Side-chain replacements in a minibinder against a bacterial hydroxylase

The target was a bacterial hydroxylase, or possibly one domain of it. Its binding site combined a largely nonpolar stretch of strand and loop with neighbouring loops that carried several acidic side chains. The binder was a helical miniprotein of 85 residues. All structures and outcomes described here were predicted by computation, and none came from an experiment.

Target sequence: MKKSIQVNYLEIITPNVDQVCTSYSETLQVSFSEAIAELGGARTAALNSGDTLGIRTPMHDAEEPTTRPYYLVDDIKITVSEAENSGAQVLVPPMKTSHRSQCAIVSFDSIQNGFWQV

Starting binder sequence: MTMEEKIKMLTPSEAIYAGFEFVEEQADELKKKYAKTKSEKEKAKLKKEAYAKIEKVAKAVAAKNPRFAKPLIARMYMVFELALA

Predicted starting complex, target first:
Amino acid sequence: MKKSIQVNYLEIITPNVDQVCTSYSETLQVSFSEAIAELGGARTAALNSGDTLGIRTPMHDAEEPTTRPYYLVDDIKITVSEAENSGAQVLVPPMKTSHRSQCAIVSFDSIQNGFWQV
Amino acid sequence: MTMEEKIKMLTPSEAIYAGFEFVEEQADELKKKYAKTKSEKEKAKLKKEAYAKIEKVAKAVAAKNPRFAKPLIARMYMVFELALA
């Protein structure tokens, strides 16, 4: 039985982390952590759903401000292969994280999407 | 043969996968060196040396994938930092 797909992390990349965190706090009534080095300096907030919002600065001058959803998937290699077959560009192939999960990033026509597998 | 020379011989897709595997390997090697070193200044030097190697490979991957060169380079550095943590 295939589990429903869900977005479990929303990554927001902005040069103005503290300003954007303030906007989200005021709009969504959430509280952000201090910067987390393991997440590229992201400040995070937990949503009521249990999903996480993460806000960080670009890590390279070429990294444009953007919002990147991460979808929780059952088989990340199959998901990335299907994305490539649909014409997506792989930006990060399936890679192990420091915990027993994997992540990947693909671009659908300049729209970046992340995948997680636990 | 250097990793950047090997990447020049790969297809665009193969180059991406090989490049990111190399980045993970560099992070693992640096972690091992960190375990042997207490000096923060020596750790910074070791990290800088690893970045130099990643830069050469990232440029080779980008050359194989010119439309996505900048985001690929940025992602390879991001993966290194995450894998190092």

In the starting model, the binder's second and fourth helices lay against target Leu91, Val92, Pro93 and Met95. The fourth helix also reached the target loop running from Met59 to Glu63.

The first candidate, M78K, ranked lower than the starting design. Binder Met78, on the fourth helix, had rested against target Met59, whereas the lysine variant could not be placed reliably on the target. A charged amine was probably a poor substitute for a nonpolar side chain there.

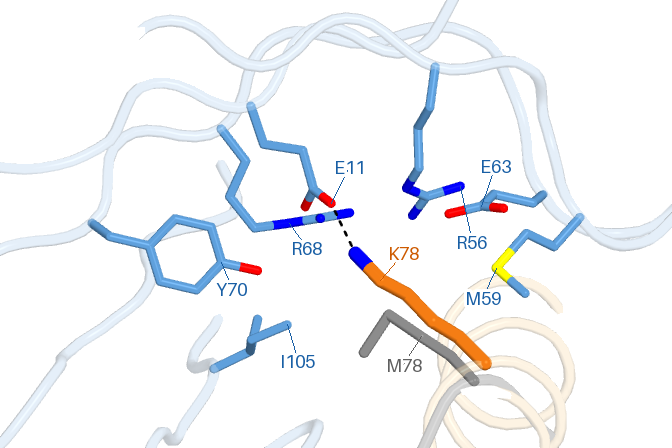
M78K is shown near target Arg56, Met59 and Glu63, with the old side chain in gray, the new one in orange and target residues in blue. Dashes in these pictures mark polar contacts in a single prediction; the text follows the consensus of the predictions, so the two can differ.

F68Y left the ranking essentially unchanged. Either ring at this binder loop position lay against target Gln89 and Leu91, so the extra hydroxyl seemed to add little.

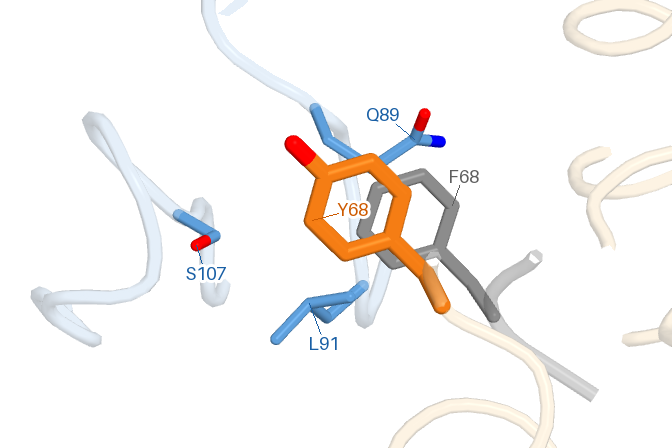
F68Y is shown with target Gln89, Leu91 and Ser107.

The predicted effect of Y17D was negative. Binder Tyr17, on the second helix, had packed against target Pro93, a common pairing of aromatic and proline rings. Aspartate is short and charged, with no comparable surface, and the variant yielded no trustworthy model of the complex.

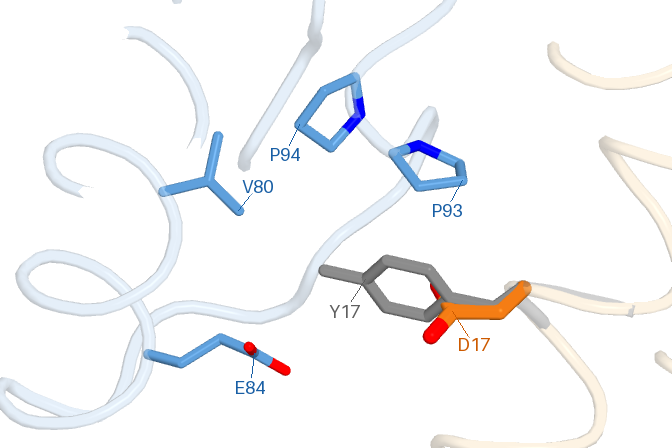
Y17D is laid onto the earlier design's pose beside target Glu84, Pro93 and Pro94.

With L72V, the design ranked about level with the start. Shortening this fourth-helix side chain left only a glancing contact with target Leu91. New contacts elsewhere, including binder Ile16 with target Val90 and binder Phe68 with target Ser107, may have compensated.

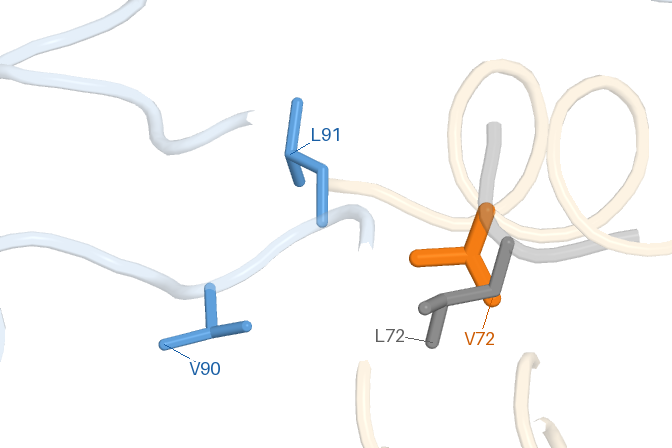
L72V is shown with target Val90 and Leu91.

S13Q had a neutral predicted effect. Binder Ser13, on the second helix, had scarcely reached target Glu84, and the longer glutamine formed a hydrogen bond with it. Such bonds often yield little when they merely replace bonds to water.

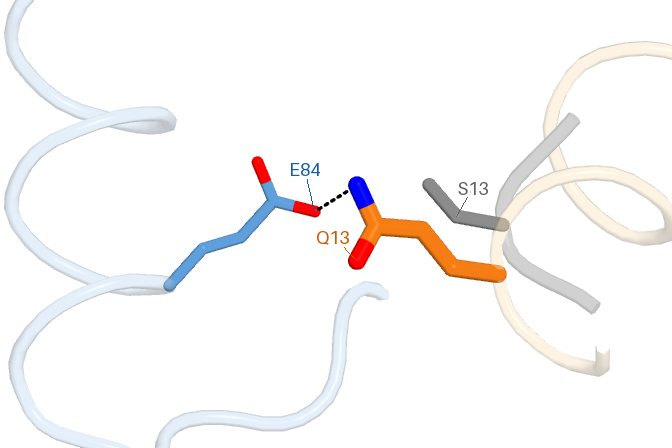
S13Q is shown beside target Glu84.

The Y17A candidate ranked lower. Alanine removed the ring that had covered target Pro93, and no dependable binding arrangement emerged. Since both alanine and aspartate fared poorly, loss of the tyrosine was a likelier cause than added charge alone.

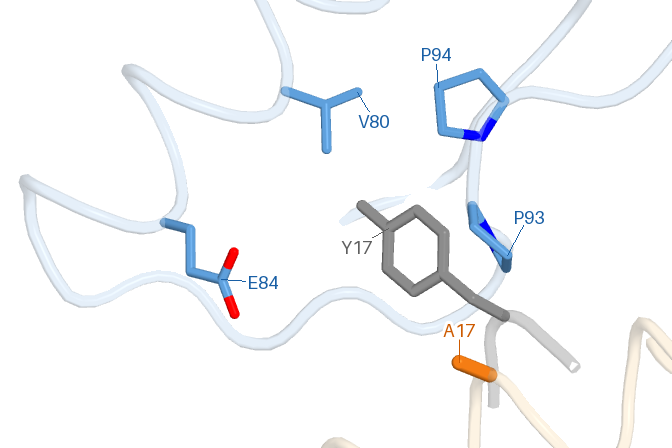
Y17A is shown with target Val80, Glu84, Pro93 and Pro94.

A83L ranked far higher and became the best design so far. Binder Ala83, near the end of the fourth helix, had made no consistent target contact, while leucine just brushed target Met95 and Lys96. Binder Met78 also gained contacts with target His60 and Glu63. The larger nonpolar side chain may have helped seat the helix, although its light contacts did not explain so large a gain. All later candidates carried it.

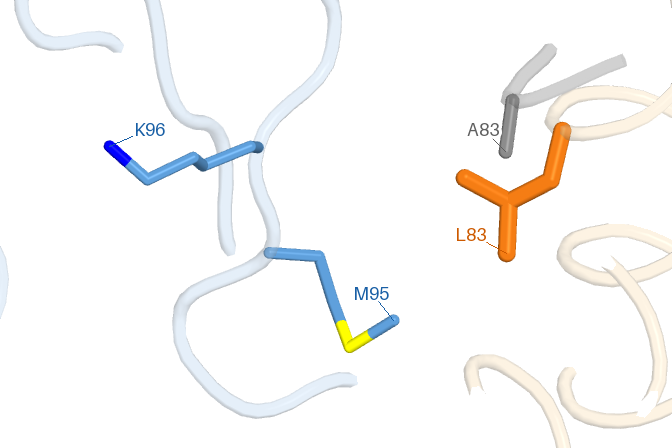
A83L is shown with target Met95 and Lys96.

Together, F20W and M78V ranked about the same as the A83L design. Binder Phe20, on the second helix, had covered target Leu91, Val92, Pro93 and Met95. Tryptophan kept the last three contacts and hydrogen-bonded to the backbone of target Leu91. Valine at binder position 78 retained target Met59 but no longer reached His60 or Glu63. The replacements may each have been harmless, or their effects may have cancelled.

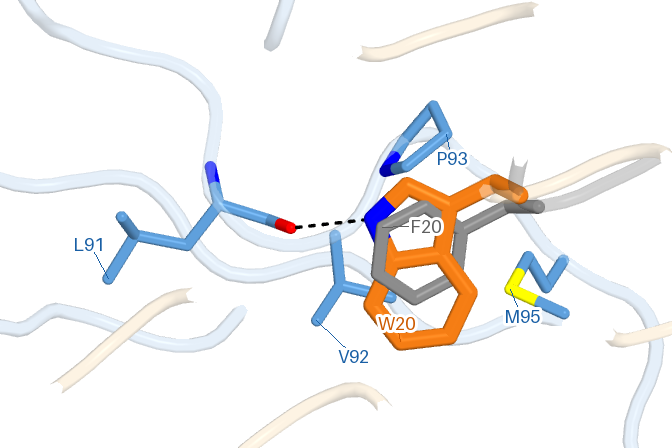
F20W is shown with target Leu91, Val92, Pro93 and Met95.

For E24I, the predicted effect was negative. Both side chains at this second-helix position touched target Met95, while binder Val79 shifted from target Val92 to Met95. The contacts offered no clear explanation, but a more hydrophobic residue beside methionine was evidently no guarantee of improvement.

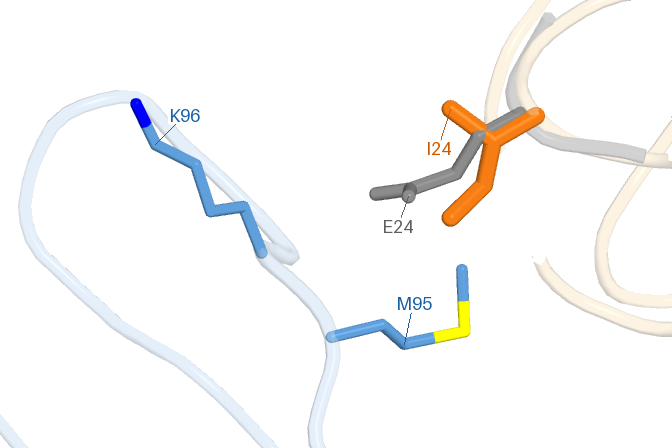
E24I is shown beside target Met95 and Lys96.

The candidate combining F20R and V79N ranked far lower. Binder Arg20 kept target Pro93 and Met95 and bonded to the backbone of Pro94, but gave up the phenylalanine's contacts with Leu91 and Val92. On the fourth helix, binder Asn79 touched target Met95 where valine had touched Val92. Placing two polar groups over this nonpolar patch was probably costly, though their shares could not be separated.

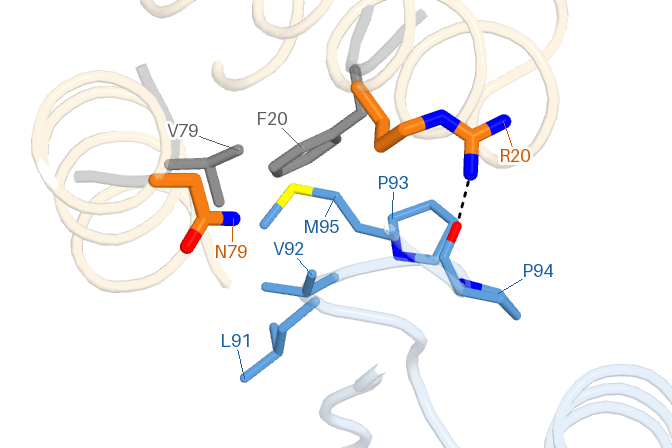
F20R and V79N are shown with the target stretch from Leu91 to Met95.

I16R had a strongly negative predicted effect. Binder Ile16, on the second helix, had only grazed target Gln89, Val90 and Pro93, yet with arginine the binder's placement became uncertain. The isoleucine may have supported the binder's own packing, or the space may not have accommodated a long, charged side chain.

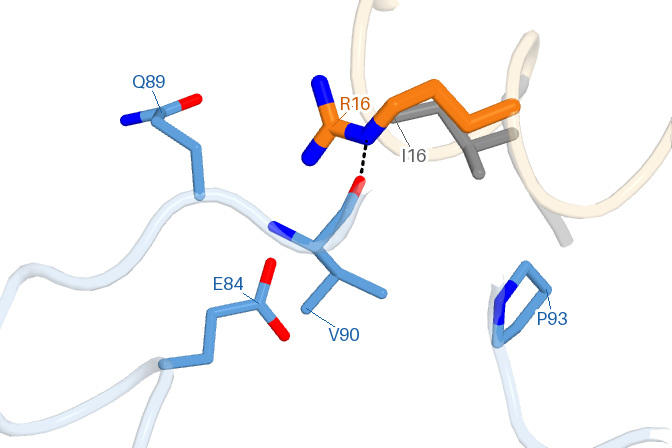
I16R is shown with target Glu84, Gln89, Val90 and Pro93.

L72Y with Y77F ranked far below the best design so far. Binder Leu72 had packed against target Leu91. Tyrosine kept that contact, added target Val90, and formed hydrogen bonds to Gln89 and the Val90 backbone. Binder position 77, also on the fourth helix, met target His60 with either ring, but binder Ala74 and Met78 lost their contacts with that histidine. The bulkier residue at position 72 may have displaced the helix, at a cost the new hydrogen bonds could not repay.

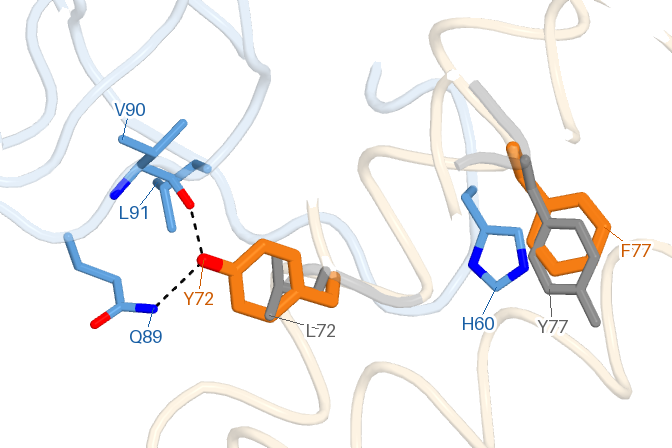
L72Y and Y77F are shown with target His60, Gln89, Val90 and Leu91.

The joint predicted effect of R75P and L82V was negative. Binder Arg75 had formed a salt bridge with target Glu63 and lain against Val92 and Ile105, of which proline kept only Val92. At binder position 82, valine touched target Thr97 where leucine had touched Met59. Proline lacks a backbone amide hydrogen and could have disturbed the fourth helix, although neither replacement was tried alone.

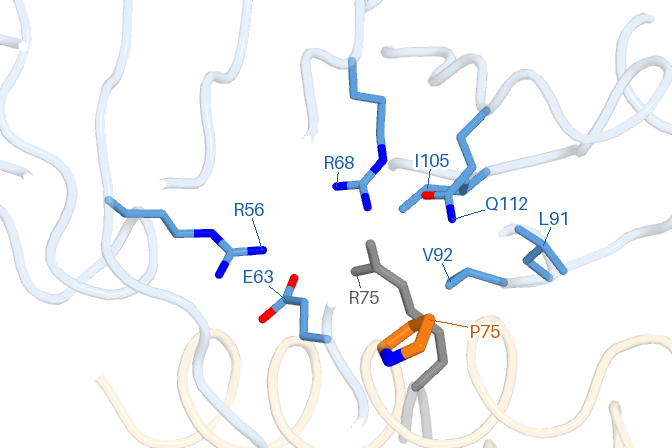
R75P is shown with target Arg56, Glu63, Arg68, Val92 and Ile105.

Pairing F68I with P71S made little difference to the ranking. Binder Ile68 kept the phenylalanine's contact with target Gln89 but lost Leu91. Binder Pro71, early in the fourth helix, had also touched target Leu91, whereas serine found no lasting partner. Binder Arg75 moved against that leucine, perhaps making up some of the loss.

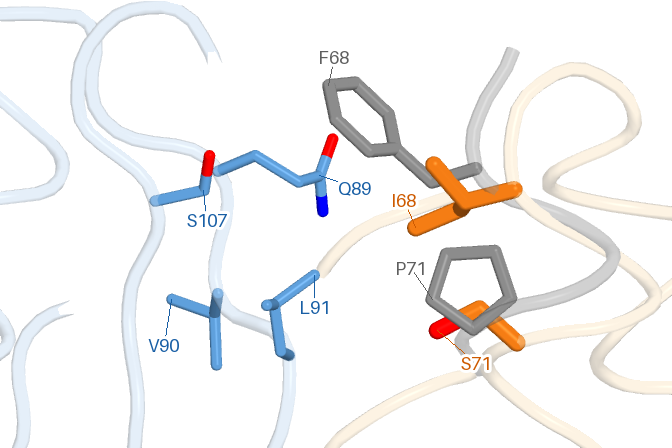
F68I and P71S are shown with target Gln89, Val90, Leu91 and Ser107.

A candidate carrying S13D and M78Y ranked far lower. In the A83L design, binder Ser13 had hydrogen-bonded to target Glu84. Aspartate bonded to target Gln89 instead, possibly repelled by the glutamate. Binder Tyr78 kept target Met59 but exchanged His60 and Glu63 for Gly40 and Arg56. Charge repulsion, the bulk of a rigid ring, or both could have been responsible.

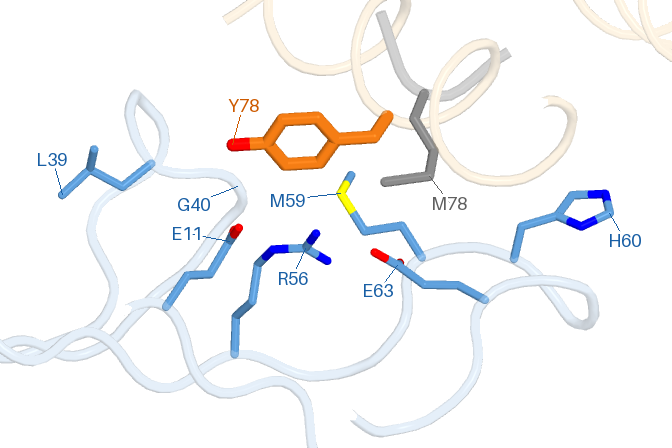
M78Y is shown with target Gly40, Arg56, Met59, His60 and Glu63.

R75N with Y77F ranked higher, and both were carried forward alongside A83L in the best design so far. Despite its salt bridge to target Glu63, binder Arg75 had sat near the positive charges of target Arg56 and Arg68. Asparagine kept the contact with target Val92 and plausibly relieved that repulsion, while binder Phe77 stayed against target His60. Salt bridges appeared from binder Arg67 to target Asp109 and from binder Lys70 to target Glu64, and binder Glu55 hydrogen-bonded to target His60. The gain belonged to the pair, since no candidate isolated either replacement.

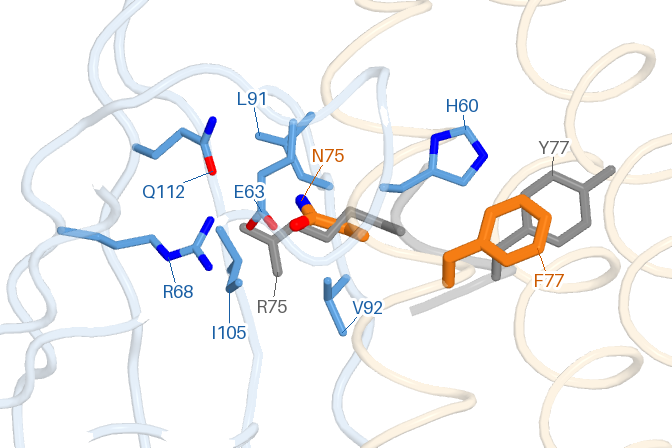
R75N and Y77F are shown with target His60, Glu63, Arg68 and Val92.

Against this new design, the predicted effect of N75T with M78A was neutral. Binder Thr75 kept target Val92 and added both packing and a backbone hydrogen bond with Leu91. Binder Ala78 still touched target Met59 but lost Arg56. Small uncharged residues therefore seemed acceptable at both positions, at least in combination.

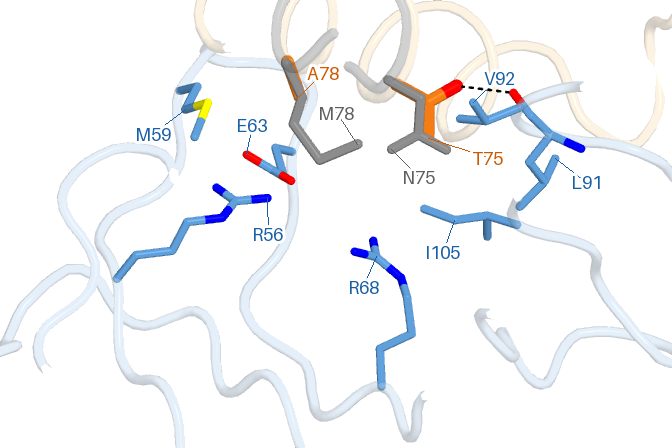
N75T and M78A are shown with target Arg56, Met59, Leu91 and Val92.

Y51R ranked about level with the best design so far. Binder Tyr51, on the third helix, had no regular target partner, whereas arginine reached the backbone of target Met59 with a hydrogen bond. At the rim of the interface, that bond may have been worth little more than the cost of restraining a flexible side chain.

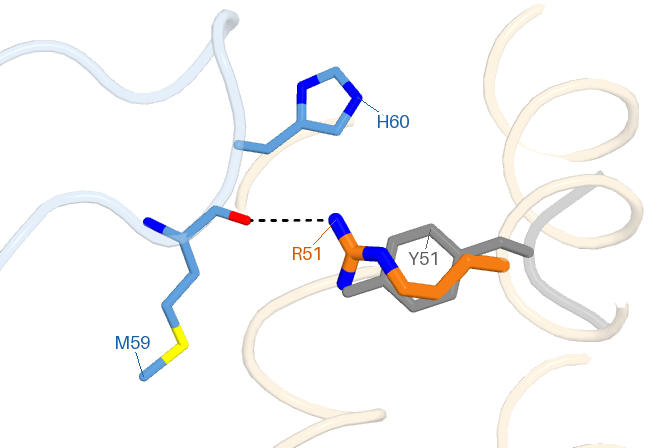
Y51R is shown with target Met59 and His60.

F77W and A85L together left the ranking much as it was. Tryptophan lay against target His60 as phenylalanine had, and leucine at the binder's C-terminus added target Glu38 to the existing contact with Ala37. Losses elsewhere, including the bond from binder Glu55 to target His60, may have offset the added surface.

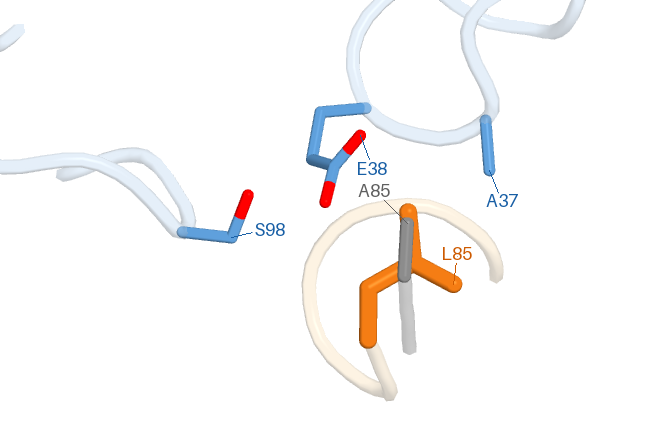
A85L is shown with target Ala37, Glu38 and Ser98.

The best design overall carried A83L, R75N and Y77F. It ranked far higher than the start, and its interface was predicted with confidence.

Final binder sequence: MTMEEKIKMLTPSEAIYAGFEFVEEQADELKKKYAKTKSEKEKAKLKKEAYAKIEKVAKAVAAKNPRFAKPLIANMFMVFELLLA

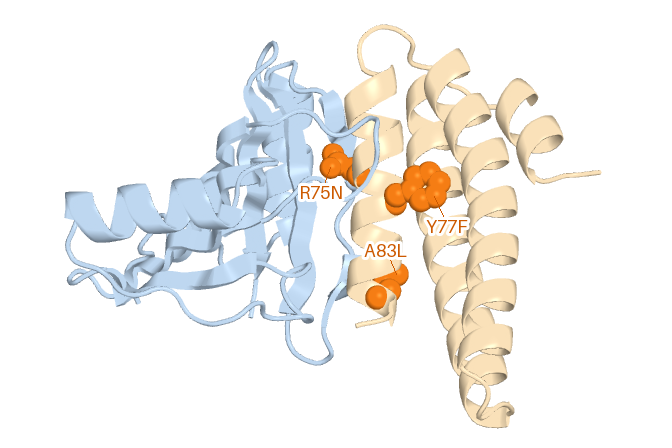
The final complex is shown with the target in pale blue, the binder in pale orange and the side chains that differ from the start as orange spheres.

For this target, the predictions favored nonpolar cover over Leu91, Val92, Pro93 and Met95, supplied by the binder's aromatic Tyr17 and Phe20 together with Leu72 and Val79. Leucine in place of alanine at binder position 83, at the edge of that patch, gave the clearest single gain. Along the fourth helix, they favored an uncharged residue such as asparagine at position 75, near the target's arginines, combined with phenylalanine at 77 against target His60. Methionine suited binder position 78 against target Met59, and smaller nonpolar residues were tolerated there in paired replacements.

The predictions argued against removing the ring at binder position 17, placing a positive charge at 16 or 78, and exchanging Glu24 for isoleucine. With less certainty, because the replacements came in pairs, they also disfavored polar residues at 20 and 79, tyrosine at 72 or 78, aspartate at 13, and proline at 75 with valine at 82. Added hydrogen bonds alone did not raise the ranking, so the favored binder was one that preserved the nonpolar fit and kept like charges apart.